# A minibinder against a GNAT family acetyltransferase from Spirochaetia

Target sequence: MDNFNPEPLSIRPFRPEDRNDVRALWKSAGLVRPWNNPDADINRKLRVDPELFLVAVWKEDLVGTVMGGYDGHRGWVNYLATDPEYRNRGIARKLVQHLETELLKRGCPKINLQIREENQEVRAFYEKLGYSVDAAISMGKRMIEDSLSQDIEPKS

Starting binder: MFLKKIRSRAEAEYKIDGKIEIIDLIIRIYIFEDENGNIEILEHYKYKDKDGNYVNLEAEEIKIRRR

Predicted complex (target, then binder):
């Protein structure tokens, strides 16, 4: 029987010393795109309910993140990521459930998130956790153009 | 594209409070392949201080001892 021992797994708020590991994790999980800047996203989140920005730590390794939010109407799940070497060990589920508990404490009645249309694996993951597709169209407008470091430029 | 992550440790020299100290260096290496097939390497170095906090280190400030 192949068992992951979750006892050393710790879920806690982001700390400044986690930044390098978080950026690397997000890049390894395919969450860094030409149109986003991870440092800018972290900096902005640190000014708004930073206690909802959670990391999962196993021994000396940062193995997961979730960036949660509550806007007074809905909760939000962003930047859910796990270390590729620790997949299928319940880390993402534990992160989301921890965030759900924190949002419920704040009186959050419903949690929203966005999934890329083609990502059936992520959709199935959330459905197992009790999420369902809303009968609604999601729309966005970019208000601020982020730029990457000087060694990385957007291509289009 | 993410290819692999290498986890390693080493003894290293690092200046702490003006003195050269021997630390148990935590090394994490991430290997990626870009759209042109070129290999990109990202290296993270840290150690756990006496208070149990992890401290990020700059590569040029570290002198890894023999292996």
């Amino acid at each position: 029987m192949d068992n992951f021992n979750p006892e050393p797994l710790s879920i806690r708020p982001f700390r400044p010393e986690d930044r390098n590991d978080v950026r690397a994790l997000w890049k390894s999980a395919g969450l860094v795109r030409p149109w986003n800047n991870p440092d800018a996203d972290i900096n902005r989140k640190l000014r708004v309910d930073p206690e909802l920005f959670l990391v999962a730590v196993w021994k000396e390794d940062l193995v997961g993140t979730v960036m949660g939010g509550y806007d007074g109407h809905r909760g939000w799940v962003n930047y859910l990521a796990t270390d590729p070497e620790y997949r299928n060990r319940g880390i993402a589920r534990k992160l989301v459930q921890h965030l759900e508990t924190e949002l419920l404490k704040r009186g959050c009645p419903k949690i929203n998130l966005q999934i890329r249309e083609e990502n059936q694996e992520v959709r199935a993951f959330y459905e197992k956790l009790g999420y369902s597709v809303d009968a609604a169209i999601s729309m966005g407008k970019r208000m601020i153009e982020d730029s990457l470091s000087q060694d990385i430029e957007p291509k289009s | 594209m993410f290819l692999k992550k290498i986890r390693s440790r080493a003894e290293a020299e690092y200046k702490i409070d003006g003195k050269i100290e021997i630390i148990d260096l935590i090394i994490r290496i991430y290997i990626f392949e870009d759209e042109n097939g070129n290999i990109e390497i990202l290296e993270h170095y840290k150690y756990k201080d006496k208070d149990g906090n992890y401290v990020n280190l700059e590569a040029e400030e570290i002198k890894i001892r023999r292996r």

Every structure and every effect on binding described here is a computed estimate, and none has been measured.

## The binder's salt bridges

Round 1 makes the substitution R7F in the binder, and predicted binding is impaired. In the starting design, R7 sits on the first strand and forms a salt bridge with E85 in a target loop. Phenylalanine offers that carboxylate neither charge nor a hydrogen bond donor, which probably explains the loss, though the variant cannot be placed reliably enough to inspect. The starting design remains the incumbent.

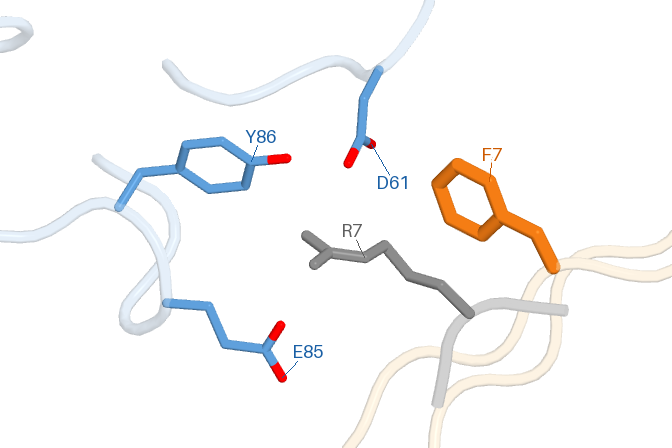
R7F beside target D61, E85 and Y86, with the old side chain in gray, the new one in orange and target residues in blue. Each close-up shows one of several predicted models, with close polar atoms joined by dashes; the text counts only contacts that most of the models share.

In round 2, E40R is predicted to be strongly detrimental to binding. Binder E40, on the third strand, pairs with K27 on a target helix. Arginine would turn that attraction into repulsion, a plausible reason why no dependable complex emerges. E40 stays.

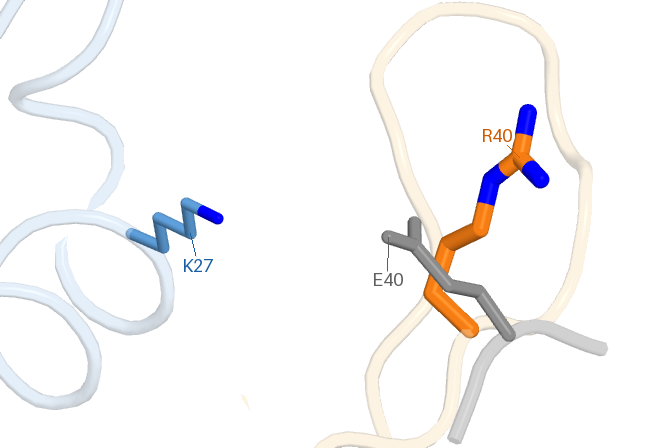
E40R beside target K27.

Once K5I and R28A are introduced in round 3, the modelled interaction weakens sharply. Binder K5, on the first strand, bridges to target D83, while R28, on the second, bridges to target E60 and D61. Both positive charges disappear and the binder's position becomes uncertain. We cannot apportion the damage, and neither substitution is kept.

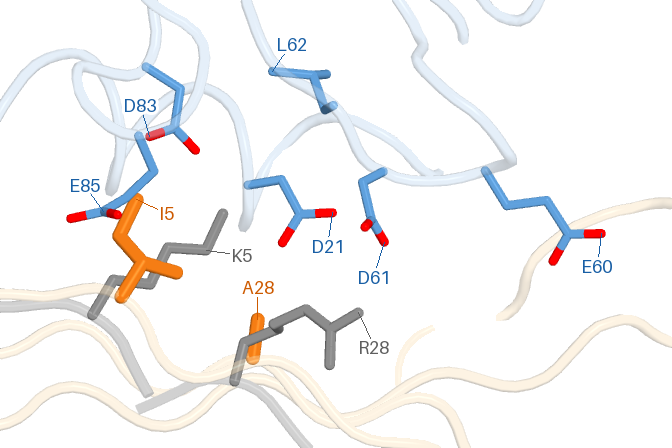
K5I and R28A among target D21, E60, D61, L62, D83 and E85.

## Around target N20 and E60

Round 4 combines R9H and H44Y, which are estimated to boost binding. On the binder's first strand, H9 hydrogen bonds to target E60 where arginine made a salt bridge. On the third, H44 lay against target N20 and A24, with hydrogen bonds to D21 and the N20 backbone; tyrosine retains only the packing against N20 in this model. These contacts do not explain the gain, and neither substitution can claim it alone. The pair passes into the new incumbent.

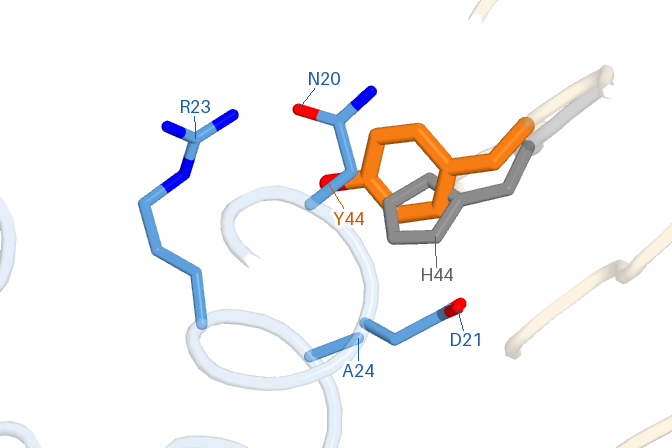
H44Y beside target N20, D21, R23 and A24.

With R7N and Y54F in round 5, binding is expected to suffer. The incumbent's R7 bridges to target D61 and E85 and hydrogen bonds to Y86, whereas the shorter, neutral asparagine manages only a hydrogen bond to D61. On the fourth strand, F54 rests against target E17 instead of E60. Binder R28 and Y30 pick up target D21, while I26, R28 and K46 each lose a contact with E60. Losing arginine's charge would fit round 1, but Y54F may contribute, and both are discarded.

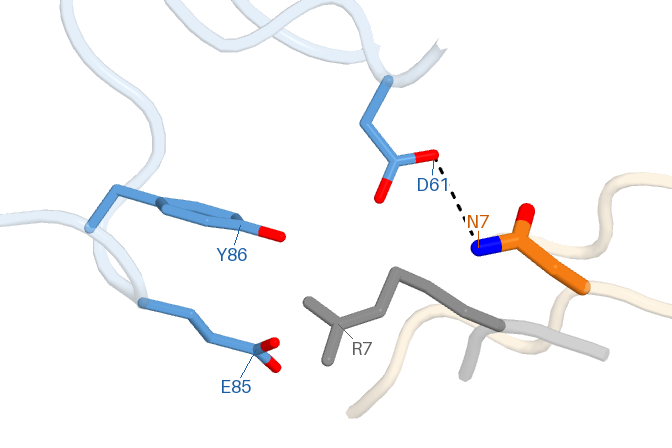
R7N beside target D61, E85 and Y86.

## Between the target helix and the D83 loop

Round 6 pairs K5L with Y30L, a combination predicted to harm binding. Binder L5 merely grazes target D83 and E85, with no salt bridge. On the second strand, L30 keeps the tyrosine's contact with target A24 and adds K27. Elsewhere, binder F2, R7 and F32 lose touch with target P84, Y86 and S28, respectively. The missing charge is a reasonable suspect, although the smaller residue at 30 could also matter. The incumbent stands.

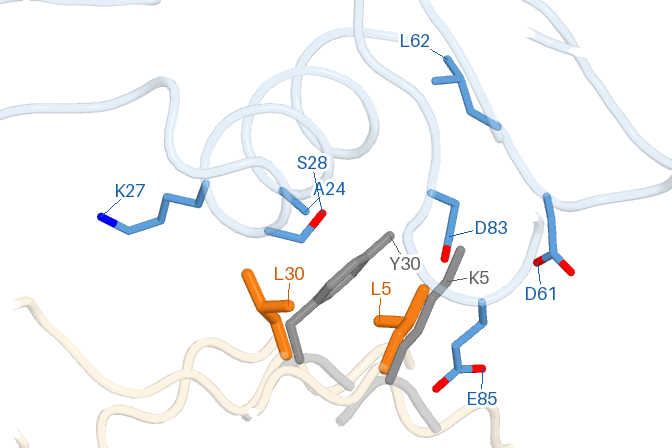
K5L and Y30L with target A24, K27, S28, D83 and E85.

When F2L is introduced in round 7, the predicted interaction stays about the same. Binder F2, near the start of the first strand, lies against target S28 and P84. Leucine reaches only S28, and binder R7 loses its hydrogen bond to target Y86. Both losses seem tolerable, suggesting that an aliphatic side chain can stand in for the ring. With no clear gain, F2 is retained.

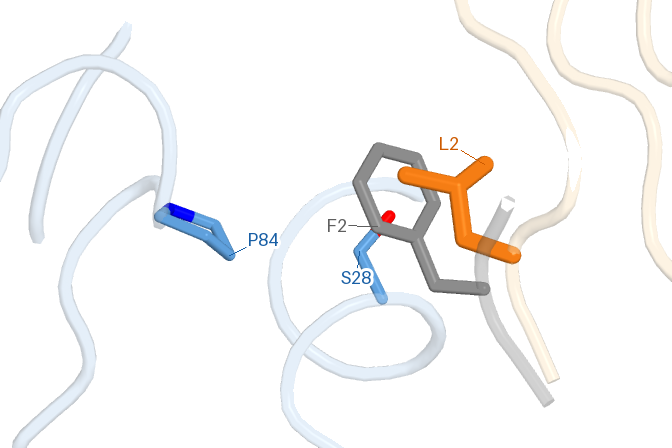
F2L beside target S28 and P84.

In round 8, the model estimates that Y30W boosts binding greatly. Where the binder's tyrosine touched only target A24, tryptophan spreads across A24, L25 and S28, and binder L42 also settles against A24. The small side chains of alanine and serine leave room on a helix surface, and the broad indole probably fills it and buries more nonpolar area. As this is a single substitution, the credit is clear, and W30 joins the incumbent.

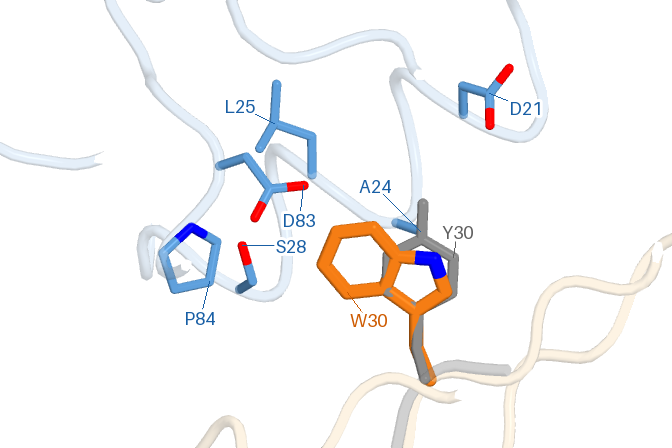
Y30W with target A24, L25 and S28 and nearby D21, D83 and P84.

Under K5W and N53T in round 9, predicted binding is badly impaired. Binder W5 leans on target D83 and hydrogen bonds to it, but cannot supply lysine's charge. Position 53, on the fourth strand, only trades a glancing contact with target R15 for one with E17. Binder R28 swaps target E60 for D83, R7 loses E85 and I26 loses E60, while N56 gains packing against E17. A bulky neutral ring may be unsettling this charged network, though N53T is not excluded. Neither is kept.

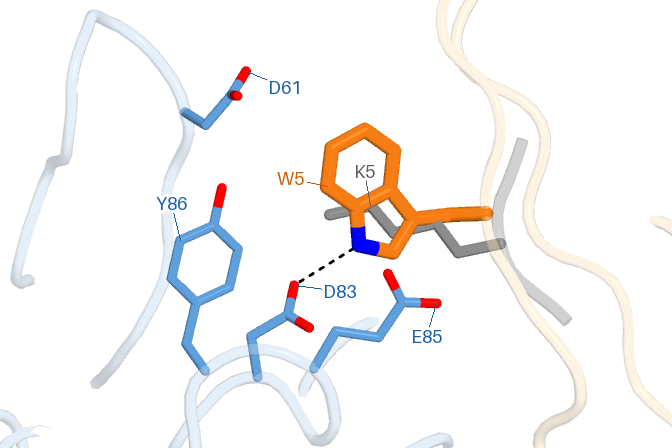
K5W beside target D61, D83, E85 and Y86.

Round 10 applies the reversions W30Y and Y44H, predicted together to be very detrimental. Binder position 30 gives up target L25 and S28, retaining A24. Y44, which in this incumbent both touches and hydrogen bonds to target D21, becomes a histidine that keeps the hydrogen bond and the N20 contact but loses the packing against D21. Given round 8, removing the indole could account for much of the drop, so the tyrosine's own worth remains unclear. W30 and Y44 stay.

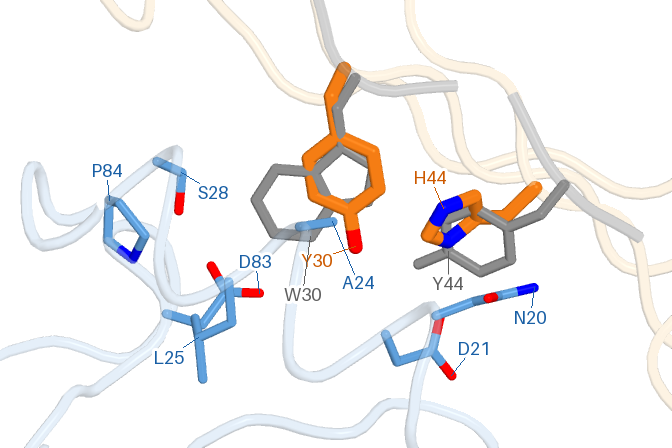
W30Y and Y44H with target N20, D21, A24, L25 and S28.

## The acidic patch at D83 and E60

Once K5E and I26T are introduced in round 11, the computed interaction weakens severely. Glutamate puts a negative charge where binder K5 paired with target D83, and threonine shrinks the second-strand side chain that lay against target E60. Repulsion is the likelier culprit, but there is no trustworthy placement to examine and the effects are not separated. Both are dropped.

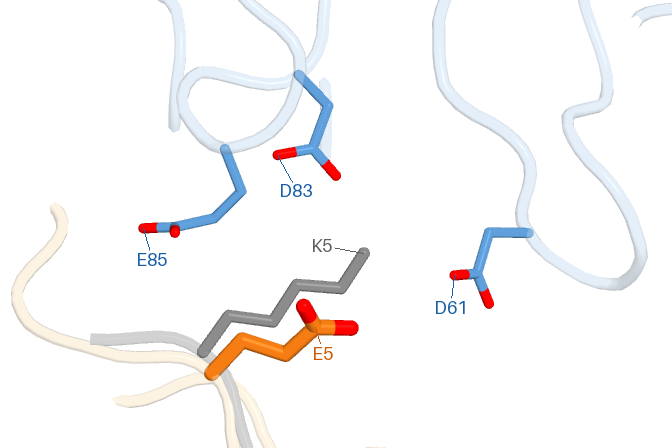
K5E beside target D61, D83 and E85.

Round 12 tries K5L alone, and it is estimated to diminish binding. As in round 6, the binder's leucine only skims target D83 and E85. Further away, binder L42 loses target A24, and Y44 loses both its packing and its hydrogen bond with D21. Here the cost belongs to position 5, supporting the inference that the acidic loop prefers a positive partner. K5 remains.

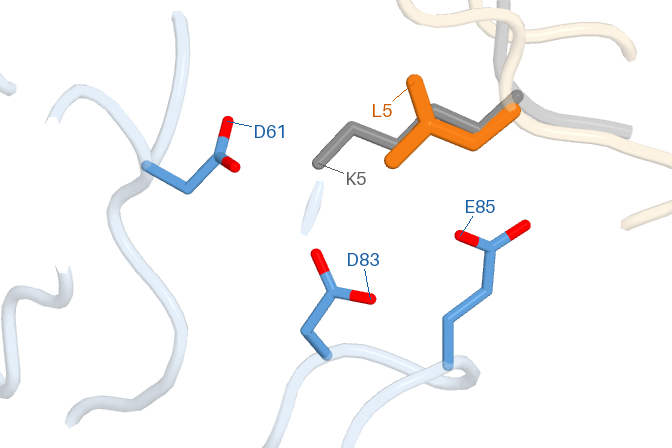
K5L beside target D61, D83 and E85.

## Along the target helix

With L42M and L57V in round 13, predicted binding improves. On the binder's third strand, leucine touched target A24, and methionine extends that contact to R23. Its longer, flexible chain is well suited to lying along the aliphatic part of an arginine. Position 57, in a binder loop, makes no lasting contact as either residue, though neighbouring N56 gains packing against target E17. M42 offers the more visible explanation, but it is not tested alone. Both enter the incumbent.

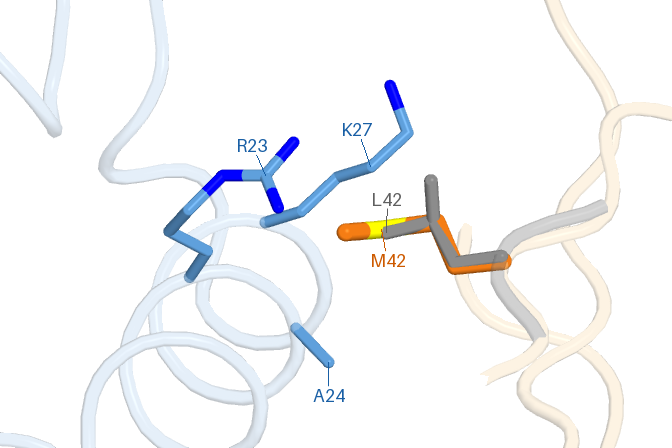
L42M beside target R23, A24 and K27.

In round 14, F2E is predicted to be unfavorable for binding. The binder's phenylalanine covered target S28 and P84, whereas glutamate finds no steady partner. Since leucine was tolerated, this position appears to want a nonpolar side chain, which a water-seeking carboxylate cannot replace. The incumbent is unchanged.

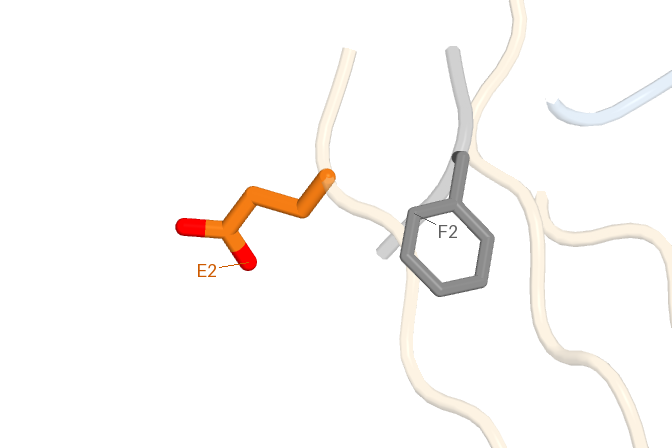
F2E, with the old binder laid onto the new pose and no target residue close enough to be drawn.

After F32A and K46L in round 15, the modelled interaction is far weaker. Binder F32, on the second strand, lay across target K27 and S28, and alanine removes that ring. K46, on the third, bridged to target D21 and hydrogen bonded to the E60 backbone, neither of which a leucine side chain can do. The model cannot settle on an arrangement, and either loss could be responsible. Both are rejected.

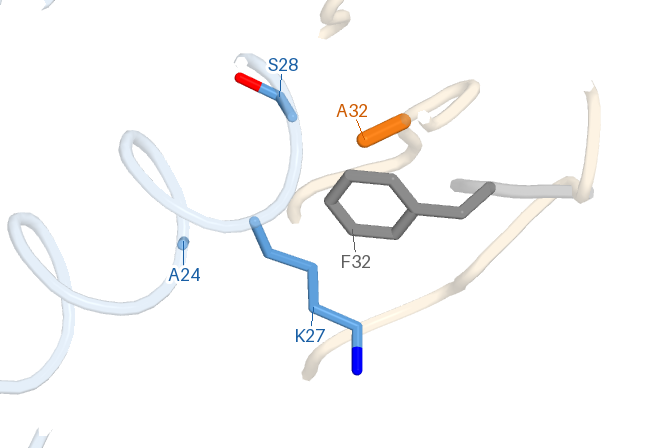
F32A beside target A24, K27 and S28.

## The charged partners of K27, E60 and D83

Round 16 brings E40T and Y54K, estimated to reduce binding. Binder T40 only brushes target K27, giving up the salt bridge. K54 replaces tyrosine's packing against target E60 with a salt bridge and a backbone hydrogen bond, and binder K48 also pairs with E60. However, H9, R28 and K46 lose their own bonds to that residue. The new lysine seems to redistribute E60's partners with little net gain, though the lost K27 bridge could equally explain the result. The incumbent holds.

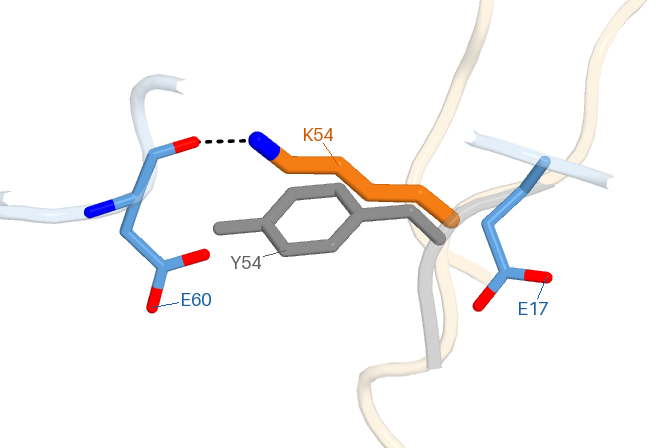
Y54K beside target E17 and E60.

Under K5W and R7E in round 17, binding is expected to be heavily impaired. The incumbent's K5 pairs with target D83, while R7 bridges to D61, D83 and E85 and lies against Y86. Removing one positive charge and reversing the other probably leaves the first strand repelled by this patch, although the variant's placement is too uncertain to confirm it. Neither is carried forward.

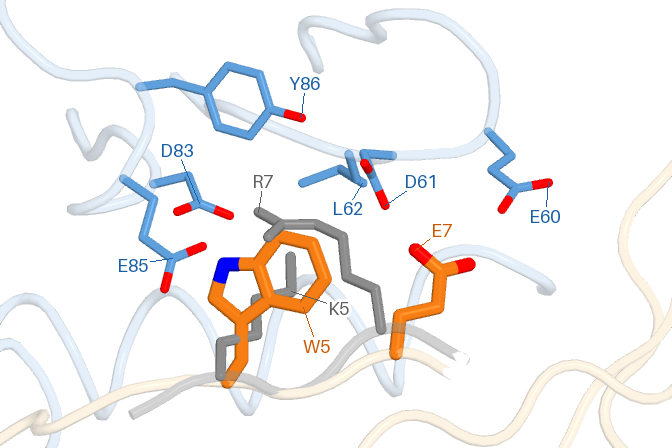
K5W and R7E, with the variant laid onto the earlier design's pose, among target E60, D61, L62, D83, E85 and Y86.

## The whole interface

The best design is the incumbent from round 13, carrying R9H, Y30W, L42M, H44Y and L57V. It is predicted to bind far better than the starting design, and its interface is modelled with confidence.

Final binder: MFLKKIRSHAEAEYKIDGKIEIIDLIIRIWIFEDENGNIEIMEYYKYKDKDGNYVNVEAEEIKIRRR

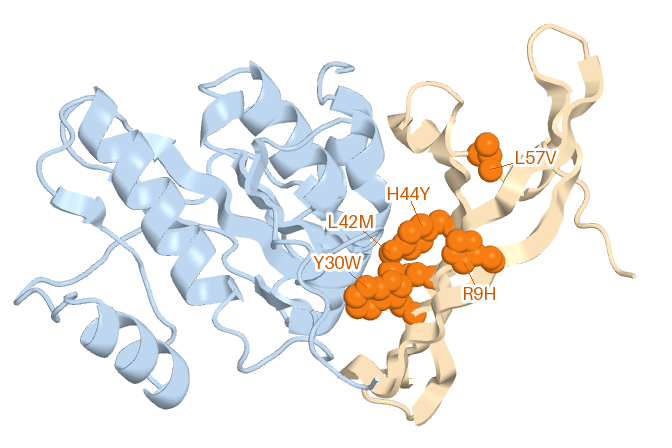
The final complex, with the target in pale blue, the binder in pale orange and side chains that differ from the start as orange spheres.

The predictions favor a binder that covers the target helix with large, mostly nonpolar side chains. The clearest case is tryptophan at binder position 30, over target A24, L25 and S28. Binder F32 against target K27 and S28, M42 against R23 and A24, and Y44 against N20, D21 and A24 extend that surface, though each is tested only alongside another change. Position 2, near target S28 and P84, accepts phenylalanine or leucine.

Around this surface, the predictions favor complementary charge: binder K5 and R7 for the target's D61, D83 and E85 patch, and E40 for target K27. On less direct evidence, they also favor keeping binder R28 for target E60 and D61, and K46 for D21. Target E60 is already attended by binder H9, I26, R28, K46 and Y54, so more positive charge there may bring little. The things to avoid are neutral or acidic replacements at binder positions 5 and 7, a positive charge at 40, an acid at 2 and a smaller side chain at 30.